Designing a minibinder against a DNA-binding protein

The target is a DNA-binding protein, and the sequence used here may be just one domain of it. The site is mainly one long helix, where a stripe of nonpolar side chains runs between charged ones, together with a stretch near the end of the chain. The binder has 63 residues and three helices. Every structure and binding outcome below comes from a computer model, with none measured in the laboratory.

Target sequence: MQITIPDNVIEKELAEKLVFIVLKEVDSRLKLLNQTVELPPYPNKSQVKEVLGIGDDKLSDWLARGLKCQIWSKQDIRIERGELQEFLKKMEVKEV

Starting binder: SAAERNMQRLLNAGEAMVAAHRRRHGDDGKKIISPEVKEALLDHAMRNYSLRELEELVALAQQ

Co-folded model of the target and the binder:
Amino acid sequence: MQITIPDNVIEKELAEKLVFIVLKEVDSRLKLLNQTVELPPYPNKSQVKEVLGIGDDKLSDWLARGLKCQIWSKQDIRIERGELQEFLKKMEVKEV
Amino acid sequence: SAAERNMQRLLNAGEAMVAAHRRRHGDDGKKIISPEVKEALLDHAMRNYSLRELEELVALAQQ
Repeated sequence: MQITIPDNVIEKELAEKLVFIVLKEVDSRLKLLNQTVELPPYPNKSQVKEVLGIGDDKLSDWLARGLKCQIWSKQDIRIERGELQEFLKKMEVKEV
Repeated sequence: SAAERNMQRLLNAGEAMVAAHRRRHGDDGKKIISPEVKEALLDHAMRNYSLRELEELVALAQQ
């Protein structure tokens, strides 16, 4: 007699674990939007990274994906807090 | 990697499902993710990923 666990049972157990982890990450992203309230109205890139706890790669990706910014001088780039908040809201509903 | 792309797709689906649920029931800012959203995302994962893909996604998620 050989006991074989069907693949669908194993798949369900893995999917349940995965869903738990994914939904914790979704919660973290929603908390990110809440953190933007702590930014000044016109933060520079360093302020955005520090307050939101994100790295340069992620911020650069957002800029490449259409996050609007303002050039205040040759080396002074600002991201209006409202524009950042609107960008993040669109990301929450982006289709897979 | 393929696993990384699949993880992003799953996160996007989860975000969309949470957003849709909040539109139907209002947003309180601290709402616990509802059982309905959990079950919808579970069904999505079961329909869209093989056992091997699920194994890879779990491994990636635990890093």

Each step makes one or more substitutions in the parent, the best design so far. Substitutions always belong to the binder, and target residues are marked as such.

Step 1. What happens with E15D in helix 1, I33A in the following loop and L57K in helix 3?

Prediction: The variant is far less likely to bind, by the model. In the parent, E15 forms a salt bridge with target R29 and touches target V26 and E92, while I33 meets target L23 and L57 meets target L18. The variant cannot be placed reliably, so its contacts are unknown. Shortening two side chains and putting a charge beside a leucine could each cost something, but the blame cannot be divided.

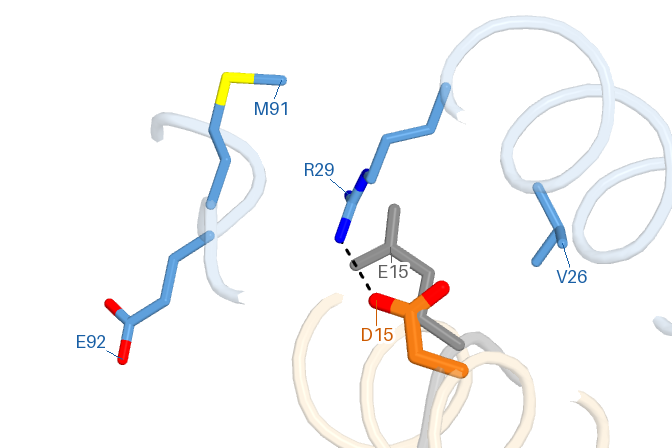
E15D near target V26, R29, M91 and E92, with the old side chain gray, the new one orange and target residues blue, as in all the close-ups. In every panel, a dashed line is a polar contact in that particular model; some don't hold up in repeat predictions, and the text doesn't count them.

Step 2. How does the binder fare with K38I and L42R in helix 2 and L54Y in helix 3?

Prediction: It ranks far lower, with no dependable binding geometry. The parent's K38 lies against target L23, L42 covers target A15, E16 and V19, and L54 reaches target E11, L14 and A15. Arginine and tyrosine may be too bulky beside this closely approached part of the helix, though neither is tested alone.

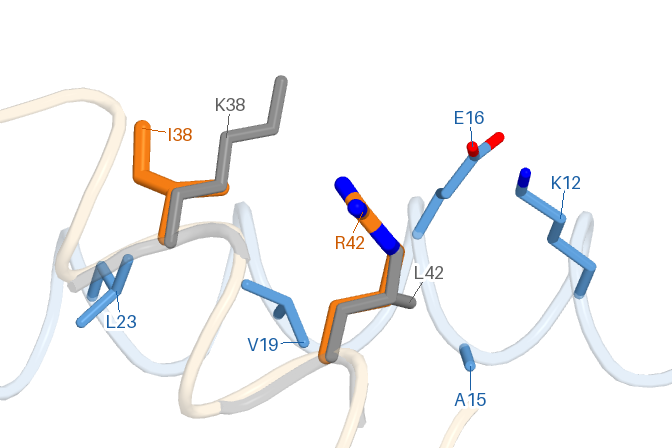
L42R and K38I laid onto the parent's pose, near target K12, A15, E16, V19 and L23.

Step 3. What about L11Y and V18R in helix 1, with L41A in helix 2?

Prediction: The combination is computed to be strongly unfavorable. The parent's L11 touches target V22 and E25, V18 touches target V26, and L41 touches target V19 and L23. The model finds no convincing placement for the variant. Adding bulk and charge while trimming a leucine plausibly spoils the fit along the nonpolar stripe.

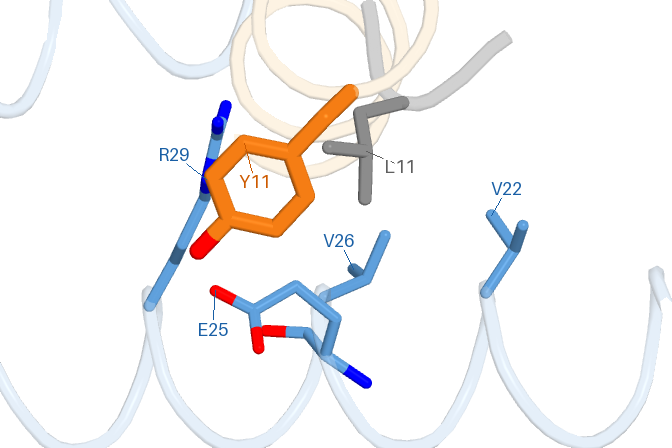
L11Y laid onto the parent's pose, near target V22, E25, V26 and R29.

Step 4. What follows from L10Q and N12Q in helix 1, plus A61L near the binder's end?

Prediction: These are predicted to be very harmful together, leaving the pose uncertain. In the parent, L10 rests on target L18 and V22, N12 has no lasting contact, and A61 touches target I21. A polar glutamine between nonpolar neighbors is one suspect, although the larger residue at 61 could also interfere.

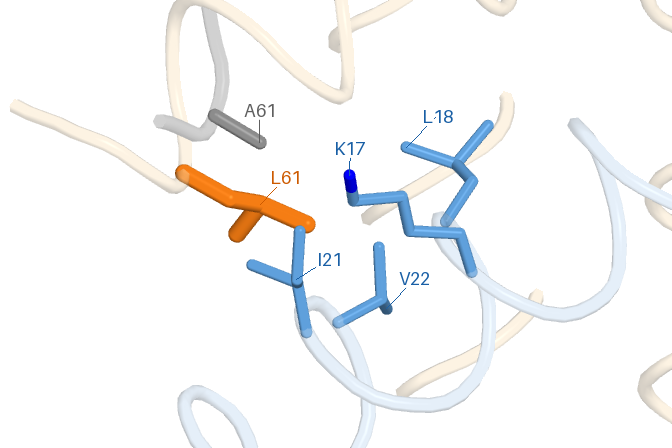
A61L laid onto the parent's pose, near target K17, L18, I21 and V22.

Step 5. What does M46H, in helix 2, do alone?

Prediction: The design ranks lower. Methionine spans target E11, K12 and A15, whereas histidine retains only target E11. New contacts from V37 to target L23 and from L51 to target D7 do not make up the difference. A flexible, nonpolar chain probably follows this surface better than a rigid, polar ring.

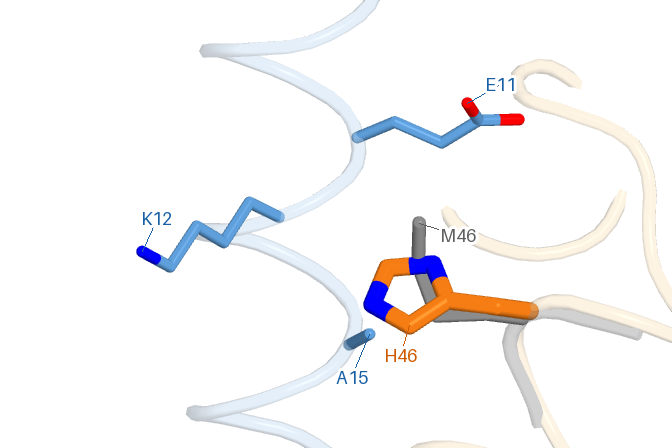
M46H near target E11, K12 and A15, with the old binder laid onto the new pose.

Step 6. How do E15M in helix 1 and L42H and A45V in helix 2 work out?

Prediction: The binder is more likely to bind, by the model. M15 gives up glutamate's salt bridge and its contact with target E92, and lies along target V26, R29 and L30. H42 keeps the leucine's partners, target A15, E16 and V19. Where A45 only grazed target A15, V45 settles against target A15 and L18, although L54 loses target A15. Fuller nonpolar coverage may explain the gain, but no single substitution can claim it. All three carry forward into the new parent.

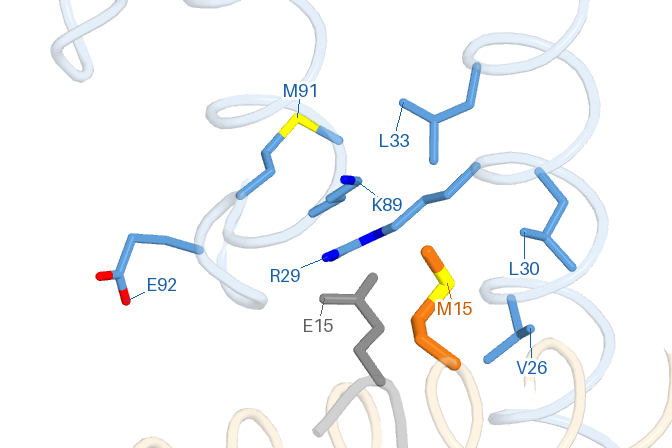
E15M with target V26, R29, L30, L33, K89, M91 and E92.

Step 7. What comes of I32V in the loop, with E55R and V58I in helix 3?

Prediction: The rank is essentially unchanged. Neither residue at 32 holds a steady contact. E55 only brushes target L14, and R55 only brushes target I10 and L14. I58 adds target K17 to valine's contacts with target L14 and L18. Elsewhere, Q8 gains a hydrogen bond to the backbone of target M91, and I33 reaches target V26. Extra contacts evidently need not mean a better prediction, and the parent stays.

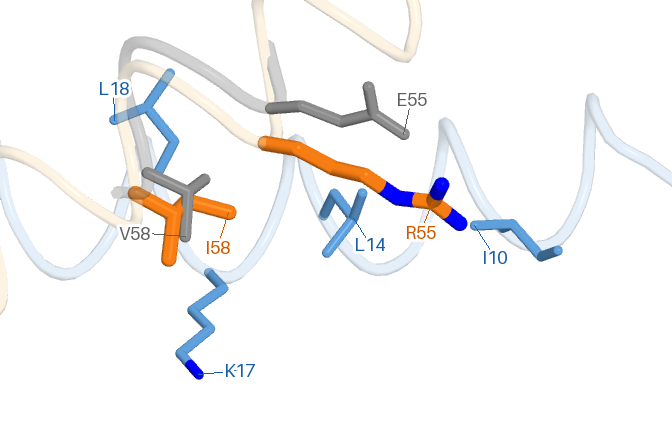
V58I and E55R with target I10, L14, K17 and L18.

Step 8. What is the effect of L11I, in helix 1, by itself?

Prediction: It is predicted to be harmless, with no clear benefit. Leucine touches target V22, E25 and V93, while isoleucine touches target E25 and R29, and I33 again picks up target V26. These similarly sized nonpolar residues seem to offer equivalent fits. The parent is retained.

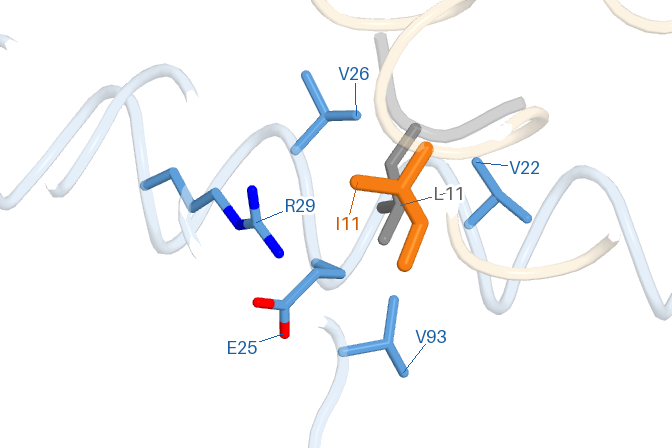
L11I with target V22, E25, V26, R29 and V93.

Step 9. How about L11M in helix 1, K31M in the loop and L41W in helix 2?

Prediction: This set ranks far lower. M11 keeps the leucine's partners and adds target V26 and R29. K31 only skimmed target D27, whereas M31 meets target L30 and makes a backbone hydrogen bond to target N34. W41 keeps target V22 and L23 but trades target V19 for V26. I33 gains target V26, and M15 loses target R29. Tryptophan might crowd the interface, but the contacts do not explain so large a drop.

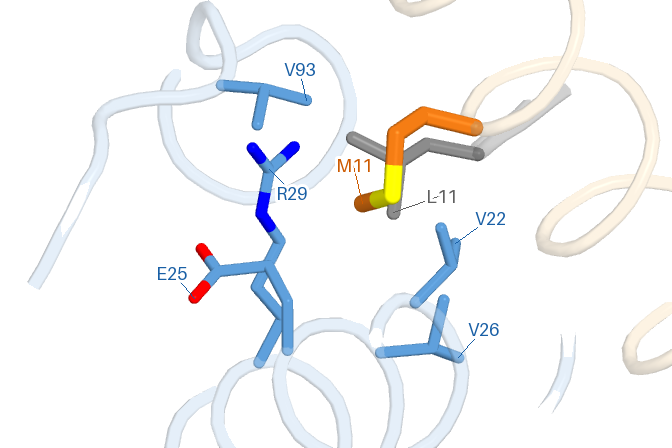
L11M with target V22, E25, V26, R29 and V93.

Step 10. What results from E4R and M15L in helix 1, together with V58I in helix 3?

Prediction: The variant is about as likely to bind as its parent, by the model. E4's salt bridge with target K94 disappears, and R4 merely grazes target E95 and V96. L15 holds target V26 and L30 but not R29, I58 adds target K17, and L11 loses target V22. Unless the effects cancel, the salt bridge is dispensable and leucine serves at 15. Nothing is carried forward.

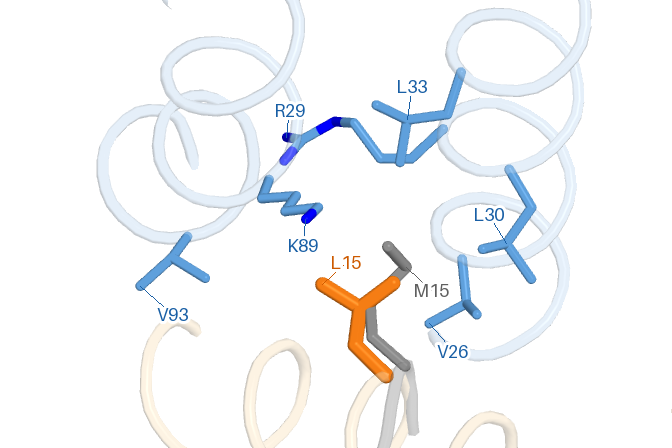
M15L with target V26, R29, L30, L33, K89 and V93.

Step 11. Where do L10N and L11E in helix 1 and L54F in helix 3 lead?

Prediction: They are computed to be strongly unfavorable, and no trustworthy pose emerges. The parent's L10 and L11 both touch target V22, and its L54 touches target E11 and L14. Asparagine and glutamate remove nonpolar cover, and the glutamate could be repelled by target E25. The ring at 54 may also fit poorly, but these explanations cannot be separated.

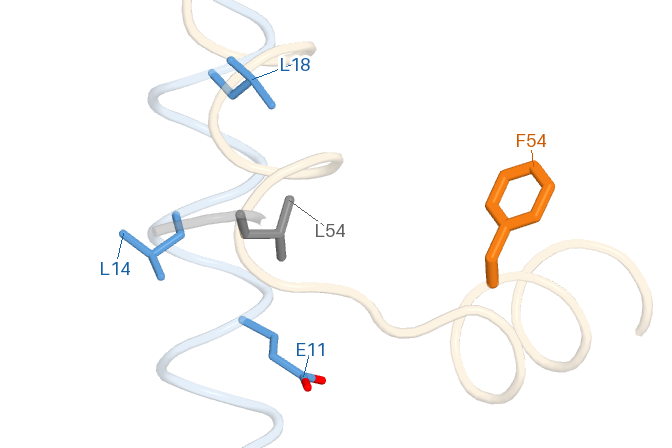
L54F laid onto the parent's pose, near target E11, L14 and L18.

Step 12. What happens when L11I and I32V are joined by L51R in helix 3?

Prediction: Together they are predicted to be helpful. I11 keeps target E25 while leaving target V22 and V93, and V32 stays out of steady contact. R51 reaches target I10 as well as the leucine's partner, target E11, and I33 gains target V26 and L30. Arginine may suit the acidic surroundings, although no salt bridge appears. The other two substitutions featured in neutral steps, which points toward L51R without isolating it. This variant becomes the parent.

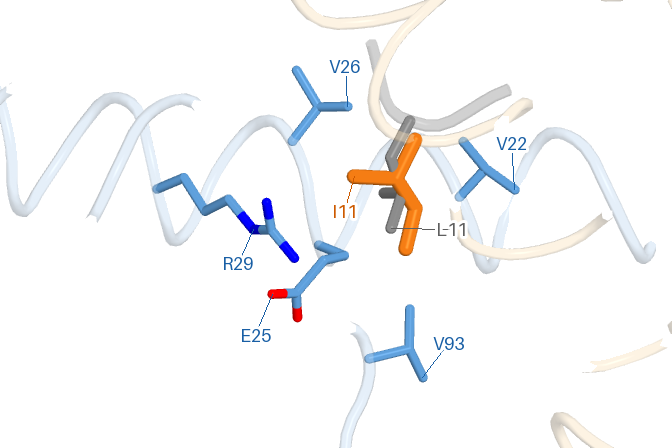
L11I with target V22, E25, V26, R29 and V93.

Step 13. What do V18Y in helix 1, R51L in helix 3 and Q63E at the binder's end produce?

Prediction: The binder is less likely to bind, by the model. Y18 touches target L30 as valine does, L51 keeps target I10 and E11, and position 63 remains in faint contact with target V96. Target L30 gains K31 as a neighbor but loses I33. The result fits a preference for arginine at 51, though tyrosine's bulk or the added negative charge could also be responsible.

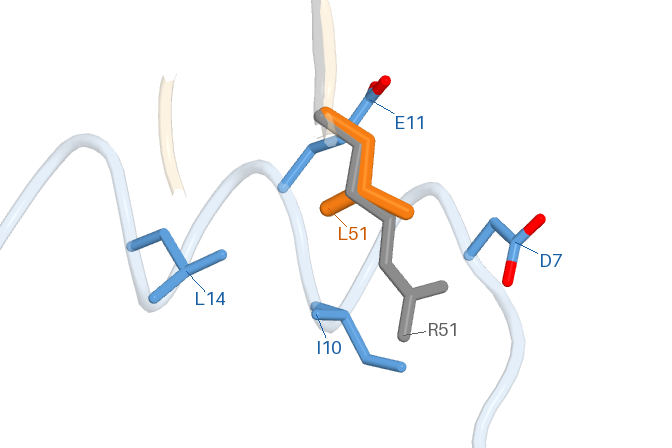
R51L with target D7, I10, E11 and L14.

Step 14. What does I33K, in the loop, do alone?

Prediction: It is predicted to be harmful. Isoleucine nestles among target L23, V26, D27 and L30, while lysine only skims target L23 and D27. H42 also loses target V19. Despite the nearby aspartate, this patch appears to reward nonpolar packing over a complementary charge.

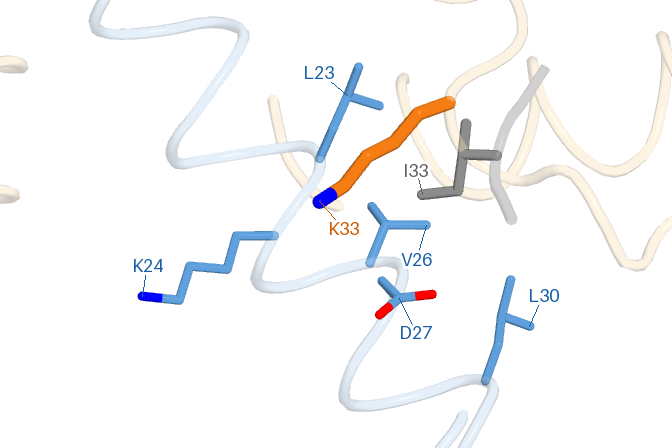
I33K with target L23, K24, V26, D27 and L30.

Step 15. And L10R, in helix 1, by itself?

Prediction: The design ranks far lower, and the model can no longer position it reliably. Leucine sits against target L18 and V22, which offer nothing to balance arginine's charge. Glutamine and asparagine here also belonged to sharply poorer variants, so position 10 probably needs to be nonpolar.

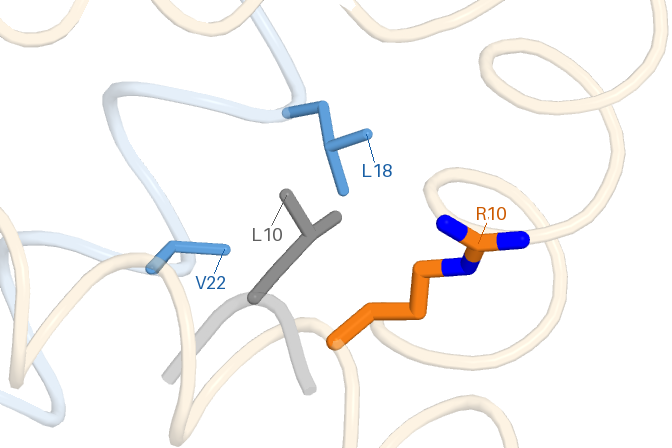
L10R laid onto the parent's pose, near target L18 and V22.

Step 16. What is the effect of A61P, just after helix 3?

Prediction: It is computed to be favorable. Alanine touches target I21, but proline has no steady target contact. Far along the binder, R5 and R9 gain target V93, Q8 forms a hydrogen bond to target R29, and E4 moves away from the like charge of target E95. Proline restricts the backbone and may shift how the binder sits, but the local contacts do not explain the gain. The substitution is kept.

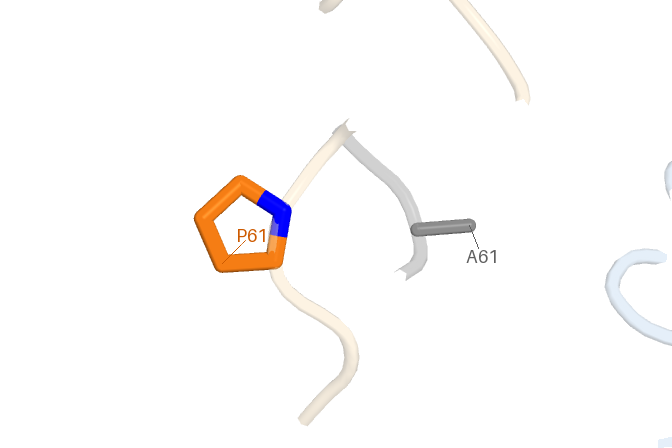
A61P with the old binder laid onto the new pose and no target residue close enough to be drawn.

The best design overall comes from step 16 and carries L11I, E15M, I32V, L42H, A45V, L51R and A61P. It ranks far higher than the start, and the model is confident in its interface.

Final binder: SAAERNMQRLINAGMAMVAAHRRRHGDDGKKVISPEVKEALHDHVMRNYSRRELEELVALPQQ

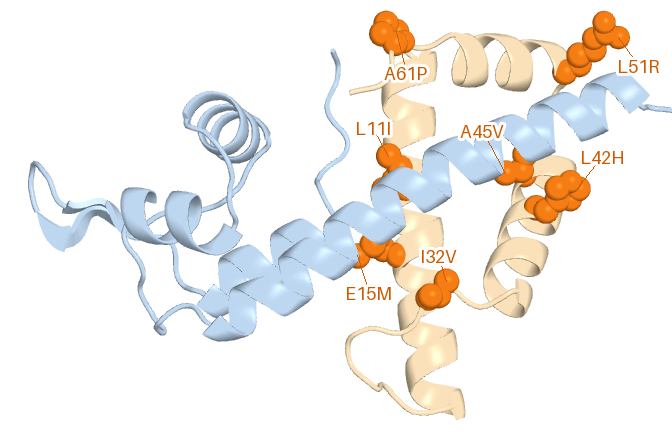
The final complex, with the target pale blue, the binder pale orange and side chains that differ from the start as orange spheres.

For this target, the predictions favor continuous nonpolar cover along the long helix. Single substitutions give the clearest support to leucine at binder position 10 against target L18 and V22, isoleucine at 33 against target L23, V26 and L30, and methionine at 46 across target E11, K12 and A15. Either leucine or isoleucine serves at 11, and proline is preferred to alanine at 61.

With less certainty, the predictions favor methionine or leucine at binder position 15 beside target V26 and L30, valine at 45 beside target A15 and L18, and arginine at 51 near target E11. Histidine is accommodated at 42. The binder's V18, L41, L54, L57 and V58 complete the nonpolar face, with polar contacts from Q8 and N12 at its edge.

The changes to avoid are charged or polar residues at binder position 10, lysine at 33 and histidine at 46. Large aromatic rings at 11, 18, 41 and 54 also deserve caution, since they appear only in lower-ranked combinations. Side chains that fit the nonpolar stripe seem to matter more to the model than added bulk or any one salt bridge.